Designing an antibody Fv against a Nocardiopsis peptidase inhibitor

The surface our binder covers is a patch of strands and loops, rich in tryptophan and arginine, on a family I36 peptidase inhibitor from Nocardiopsis.

Target: MSEVMRAAALTLGSAVLATALTSPPAHAQEPAAVEAAACSFYANSPYKSASKTVAARAGSSGCPNNWSFDVYLESSRWWGWARDSHVRWVGSSSRTLSAGCAGTHDHRLRIIGNNGAWTSGKTSSTVTLTC

Starting Fv: VH: QVQLVQSGAEVKKPGSSVKVSCKTSGGTFTDFYINWVRQAPGQGPEWMGRVNPNSGNTNYAQKFQGRITITADKSTSTAYMELSSLTSEDTAIYYCARAVDDPKIPYLGYWGQGTLVTVSS VL: QSVLTQPPSASGTPGQRVTISCSGSSSNIGDYDVNWYQHLPGTAPKLLMSSENRPASGVPARFSGSKSGTSASLAISGLRSEDEADYYCASEDDSLGSGVFGGGTKLTVL

Every structure and binding effect here is computed, with none measured in a laboratory. Numbering is sequential along each chain. Binder residues carry HC (heavy chain) or LC (light chain), and unlabelled residues are the target's.

At the start, HC Trp47, HC Leu108 and LC Phe101 gather around Trp78, while HC Asn35 and the third HC loop meet Trp79. The light chain also reaches Arg77, Ala102 and His105. Each variant is built from, and compared with, the current lead, our best design so far.

What happens to binding in the LC E92K variant?

Result: Predicted binding goes down sharply, and the mutation is dropped. LC Glu92 forms a salt bridge with Arg77, hydrogen-bonds to His105 and rests against Trp78. The variant cannot be placed reliably, but lysine would plausibly put positive charge beside Arg77 and remove a hydrogen-bond acceptor.

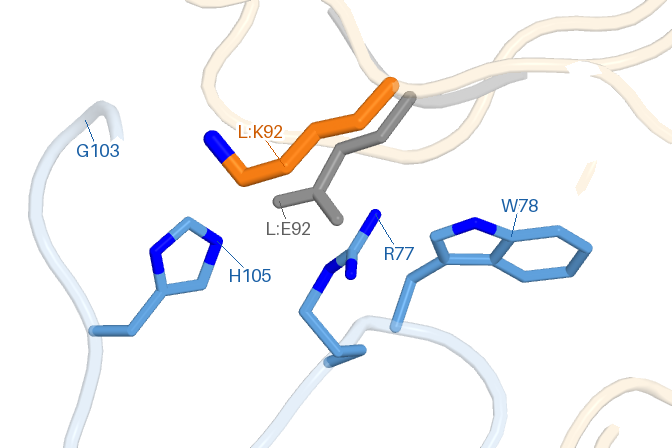
LC E92K is overlaid on the earlier pose near Arg77, Trp78 and His105, with the old side chain gray, the new one orange and target residues blue. Each close-up shows one of several predicted models, with close polar atoms joined by dashes; a bond that most other predictions lack is treated as absent in the text.

Does HC P106G weaken binding?

Result: No, it is predicted to strengthen it, and this becomes the current lead. HC Pro106 lies against Trp79, which glycine only grazes. Less bulk or a freer backbone may help the loop settle around that tryptophan.

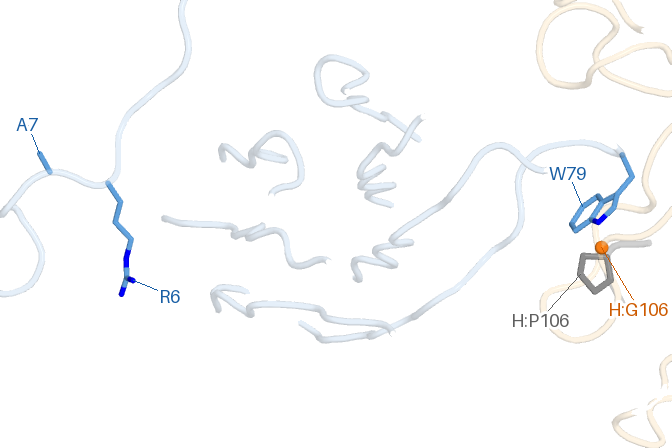
HC P106G is shown with Arg6, Ala7 and Trp79.

Would the binder bind better or worse after HC N35S + HC D102E + HC L108Q?

Result: Far worse, by prediction, so none is kept. HC Asn35 hydrogen-bonds to the Trp79 backbone, HC Leu108 touches Trp78 and Trp79, and HC Asp102 just brushes Arg83. No dependable pose emerges. Serine may be too short or glutamine too polar, but we cannot separate the mutations.

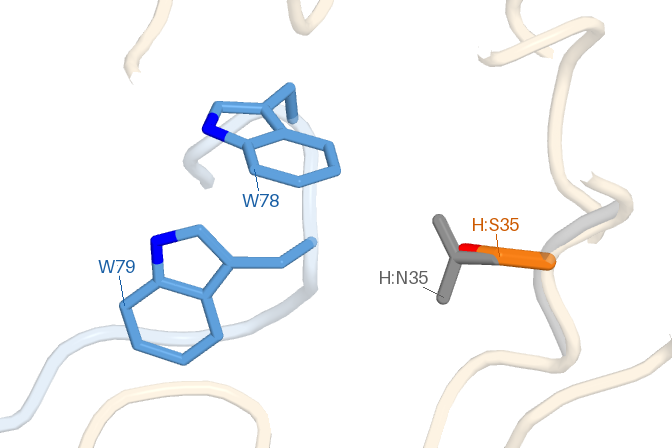
HC N35S is overlaid on the earlier pose beside Trp78 and Trp79.

What happens to binding of the target when the binder carries LC E92M?

Result: Modelled binding deteriorates badly, so glutamate stays. In the current lead, LC Glu92 contacts Trp78 and hydrogen-bonds to His105; with methionine, the pose is uncertain. Since a neutral replacement fails as lysine does, the carboxylate itself seems to matter.

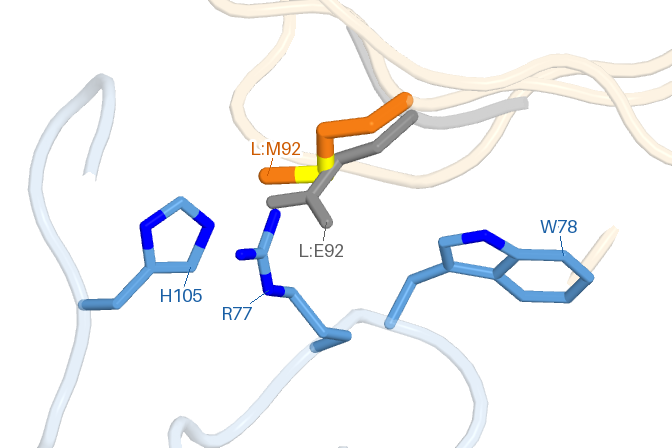
LC E92M is overlaid on the earlier pose beside Arg77, Trp78 and His105.

What happens to binding in the HC G106K variant?

Result: It is expected to fall steeply, and glycine remains. Lysine adds packing and a backbone hydrogen bond at Trp79, and LC Glu92 regains its bridge to Arg77. However, HC Arg50 loses its bond to the Trp78 backbone, and HC Asp101 its salt bridge with Arg83. Glycine beats both proline and lysine, suggesting that bulk here disturbs the wider fit.

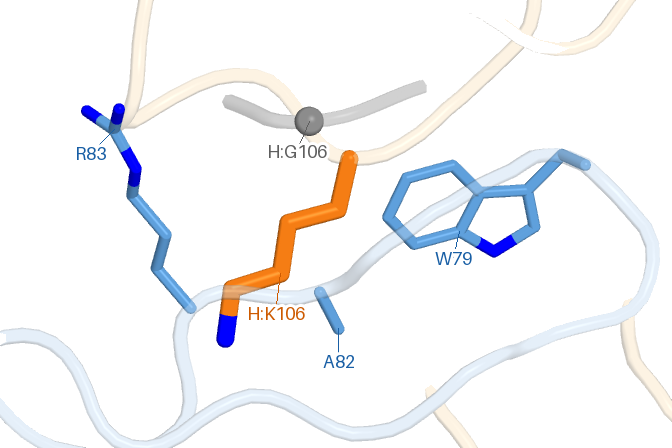
HC G106K appears with Trp79, Ala82 and Arg83.

Does HC R50K weaken binding?

Result: No, computed binding looks unaffected, and the current lead stands. Lysine keeps the hydrogen bonds that HC Arg50 donates to the Arg77 and Trp78 backbone, trading the Ser76 bond for packing against Trp78. LC Ser91 loses a backbone bond to Trp78. Either long, positive donor seems adequate.

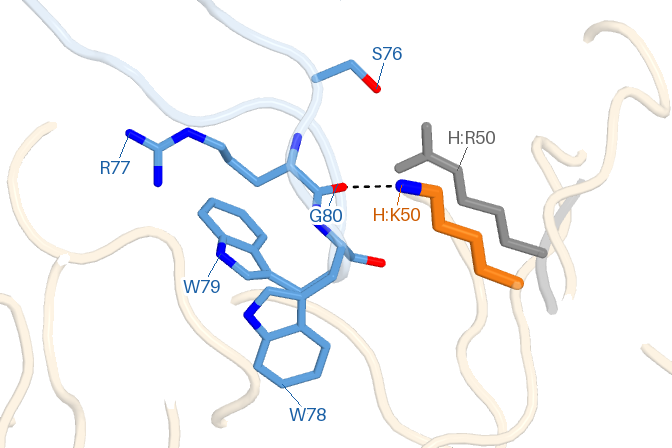
HC R50K is shown with the stretch from Ser76 to Gly80.

Would the binder bind better or worse after LC Y32R?

Result: Much worse, the prediction says, so tyrosine stays. LC Tyr32 lies against Arg77, Ala102 and His105 and hydrogen-bonds to the Ala102 backbone. Arginine instead brings like charge near Arg77, probably repelling it. Contacts appear elsewhere, but LC Glu92 loses its bond to His105 and HC Arg50 its bond to Ser76.

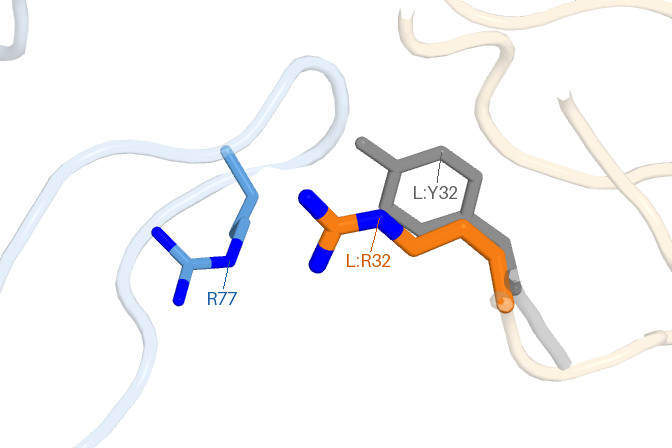
LC Y32R appears beside Arg77, with the old binder overlaid on the new pose.

What happens to binding when the binder carries HC Y107G?

Result: Predicted binding improves, and the mutation joins the current lead. The ring of HC Tyr107 leans on Trp79, whereas glycine hardly reaches it. LC Glu92 gains a hydrogen bond to the Trp78 backbone, although HC Asp101 loses its bridge to Arg83. Trimming this loop may again let the tryptophans seat better.

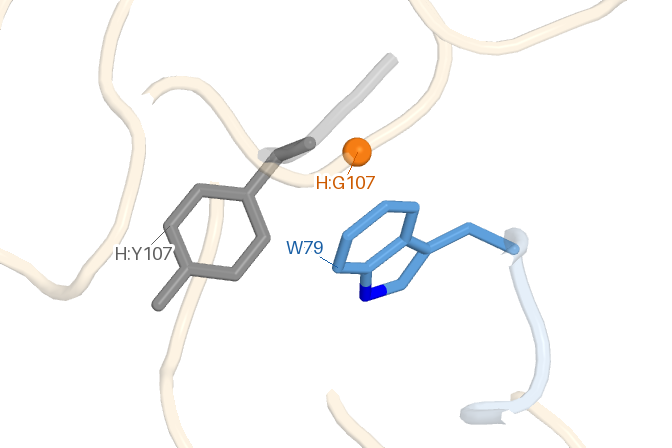
HC Y107G is shown with Trp79.

What happens to binding in the LC Y32G variant?

Result: It goes down in the model, and the mutation is discarded. Glycine loses the tyrosine's hold on Arg77, Ala102 and His105, and the binder shifts. HC Asp31 gains bonds to Arg108 and Thr123, while HC Tyr33 and HC Arg50 lose theirs to Ser76. Both replacements suggest that the ring helps position the Fv.

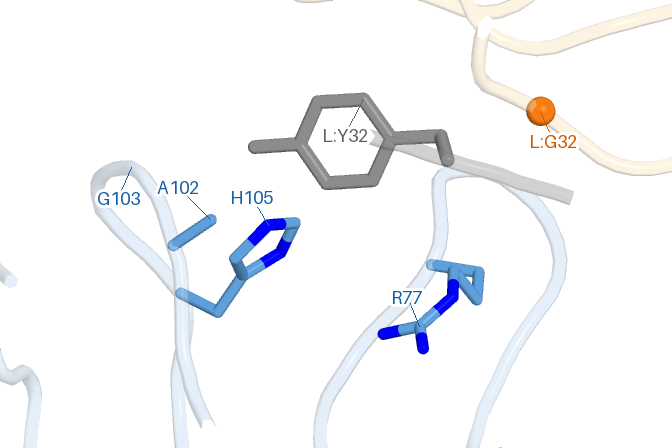
LC Y32G appears with Arg77, Ala102, Gly103 and His105.

Does LC D94A weaken binding?

Result: Yes, the predicted loss is large, so aspartate remains. LC Asp94 only skims Gly103 and alanine makes no lasting contact, which hardly explains the drop. LC Asp31 and LC Tyr32 both let go of Ala102, so the aspartate may support their loop indirectly.

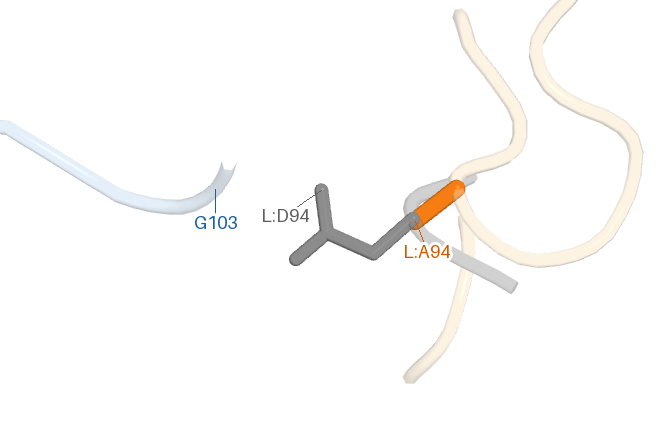
LC D94A is shown with Gly103.

Would the binder bind better or worse after HC N52Y + HC V100G + LC S98A?

Result: Better, as computed, and all three enter the current lead. Where asparagine has no stable contact, HC Tyr52 rests on Trp81 and hydrogen-bonds to Arg108. HC Asp31 also gains salt bridges with Arg108 and Arg110. Like their predecessors, HC Gly100 has no regular partner and LC Ala98 grazes Trp78. The tyrosine is a tempting explanation, but no variant isolates it.

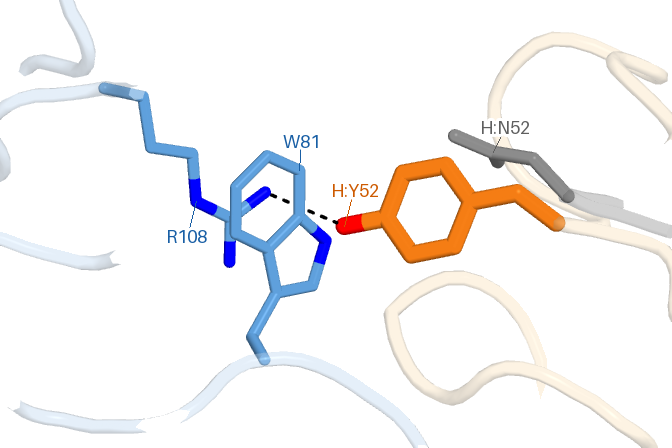
HC N52Y appears with Trp81 and Arg108.

What happens to binding when the binder carries HC N57K?

Result: Binding is expected to stay level, and the current lead is unchanged. HC Asn57 has no steady partner, while lysine forms a salt bridge with Asp106. The cost of shedding water and ordering a flexible side chain may cancel the attraction.

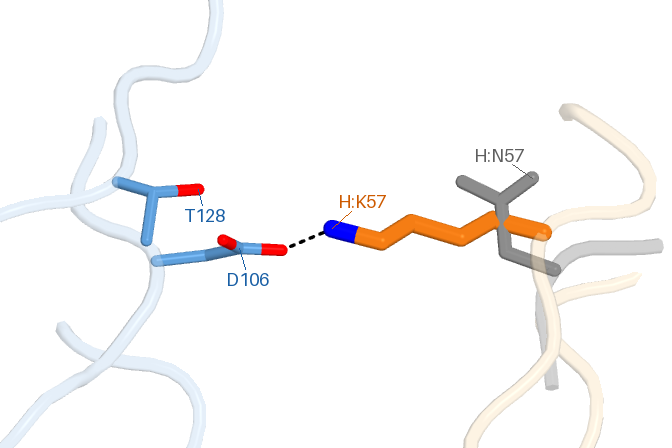
HC N57K is shown with Asp106 and Thr128.

What happens to binding in the HC F29S variant?

Result: Modelled binding stays put, and the mutation is not adopted. Neither phenylalanine nor serine engages the target consistently from this spot in the first HC loop, which probably explains the tolerance.

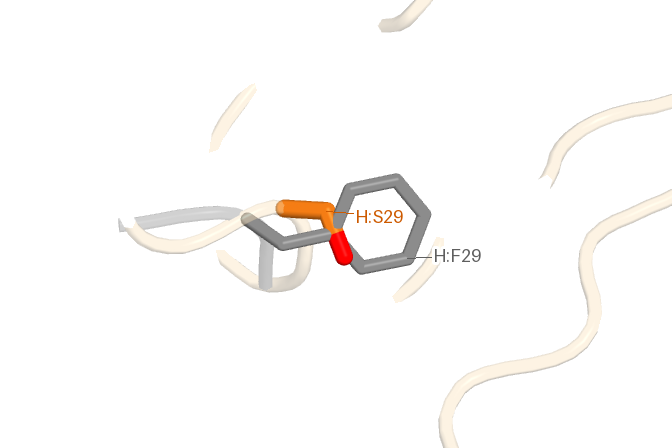
HC F29S has no target residue near enough to draw.

Does HC Y33L weaken binding?

Result: Yes, it is predicted to, so tyrosine stays. HC Tyr33 hydrogen-bonds to Ser76 and covers Gly80 and Trp81. Leucine, lacking both the flat ring and the hydroxyl, keeps only Gly80, and HC Asp31 loses its bridge to Arg108. Hydrophobicity alone seems insufficient.

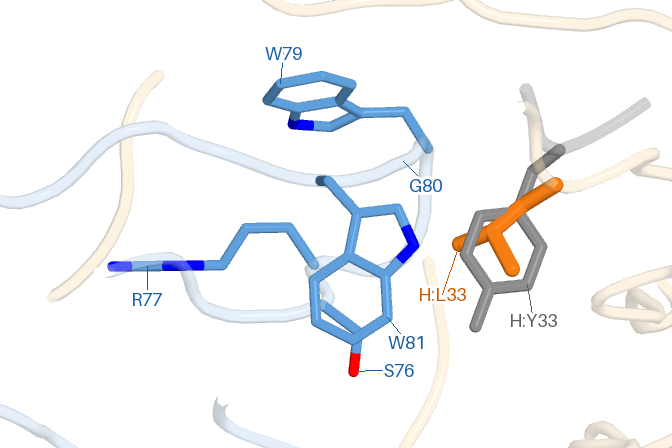
HC Y33L appears with Ser76, Gly80, Trp81 and their neighbours.

Would the binder bind better or worse after HC N57K + HC K104E + LC E52D?

Result: Neither, predicted binding is similar, and none is carried forward. The original residues make no sustained target contact. HC Lys57 now pairs with Asp106 and HC Glu104 with Arg83, while LC Asp52 remains unengaged. Again, added salt bridges bring no evident net gain.

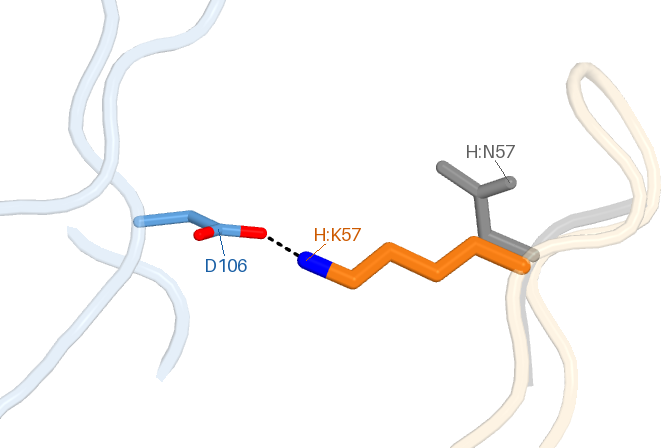
HC N57K is shown with Asp106.

What happens to binding when the binder carries HC N35Y?

Result: Computed binding deteriorates severely, so asparagine remains. HC Asn35 hydrogen-bonds to the Trp79 backbone, and the variant has no trustworthy pose. A bulky ring probably crowds the space that Trp79 needs.

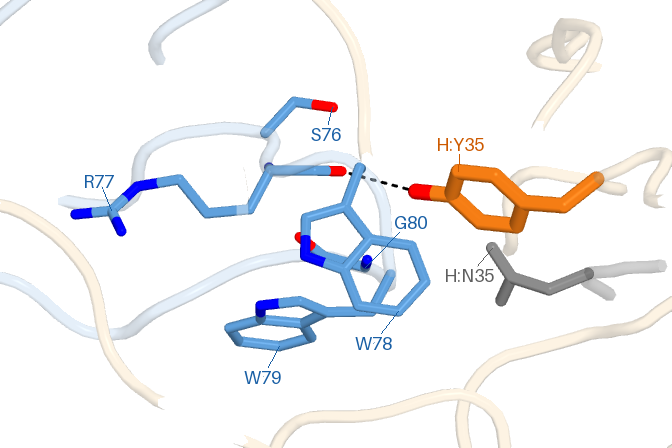
HC N35Y is overlaid on the earlier pose beside Ser76 through Gly80.

What happens to binding in the LC P55R variant?

Result: It is predicted to stay put, and the current lead holds. Neither proline nor arginine makes persistent target contact from the second LC loop, so the added charge presumably has little to act on.

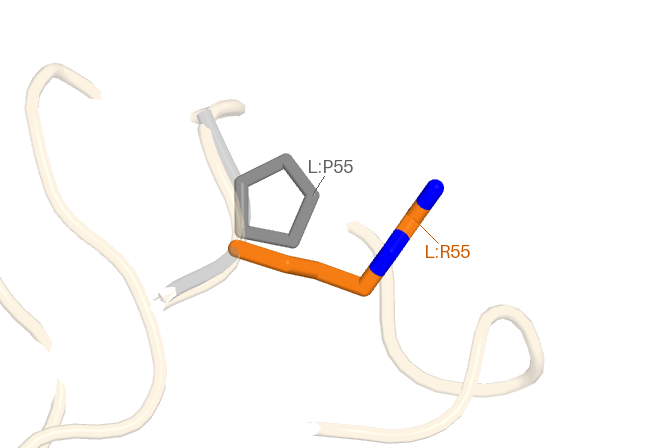
LC P55R has no target residue within drawing distance.

The best design overall carries HC N52Y + HC V100G + HC P106G + HC Y107G + LC S98A. It is predicted to bind far better than the start, with a confidently modelled interface.

Final Fv: VH: QVQLVQSGAEVKKPGSSVKVSCKTSGGTFTDFYINWVRQAPGQGPEWMGRVYPNSGNTNYAQKFQGRITITADKSTSTAYMELSSLTSEDTAIYYCARAGDDPKIGGLGYWGQGTLVTVSS VL: QSVLTQPPSASGTPGQRVTISCSGSSSNIGDYDVNWYQHLPGTAPKLLMSSENRPASGVPARFSGSKSGTSASLAISGLRSEDEADYYCASEDDSLGAGVFGGGTKLTVL

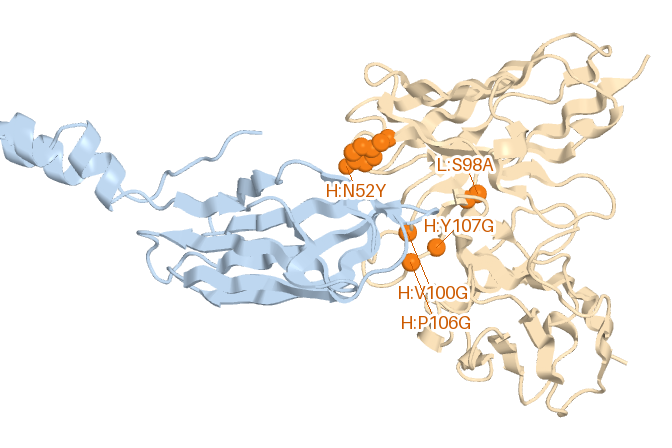
The final complex shows the target pale blue, the binder pale orange and the changed side chains as orange spheres.

So what does this target want from a binder? The predictions favor a roomy hydrophobic cradle for Trp78 and Trp79, built from HC Trp47, HC Ala99, HC Leu108, LC Ala90 and LC Phe101, with glycine at HC 106 and HC 107. The target's backbone there takes hydrogen bonds from compact HC Asn35 and from arginine or lysine at HC 50.

On one flank, they favor the carboxylate of LC Glu92 at His105, the ring of LC Tyr32 at Ala102, and aspartate at LC 94 despite its scant contact. On the other, they favor HC Tyr33 over Gly80 and Trp81. HC Tyr52 against Trp81 and acidic HC Asp31 facing Arg108 and Arg110 belong to the favored arrangement too, though neither is tested alone.

The predictions argue against bulk at HC 35 or HC 106, positive charge near Arg77, and giving up the tyrosines at LC 32 or HC 33. Extra salt bridges from HC 57 or HC 104 show no computed advantage.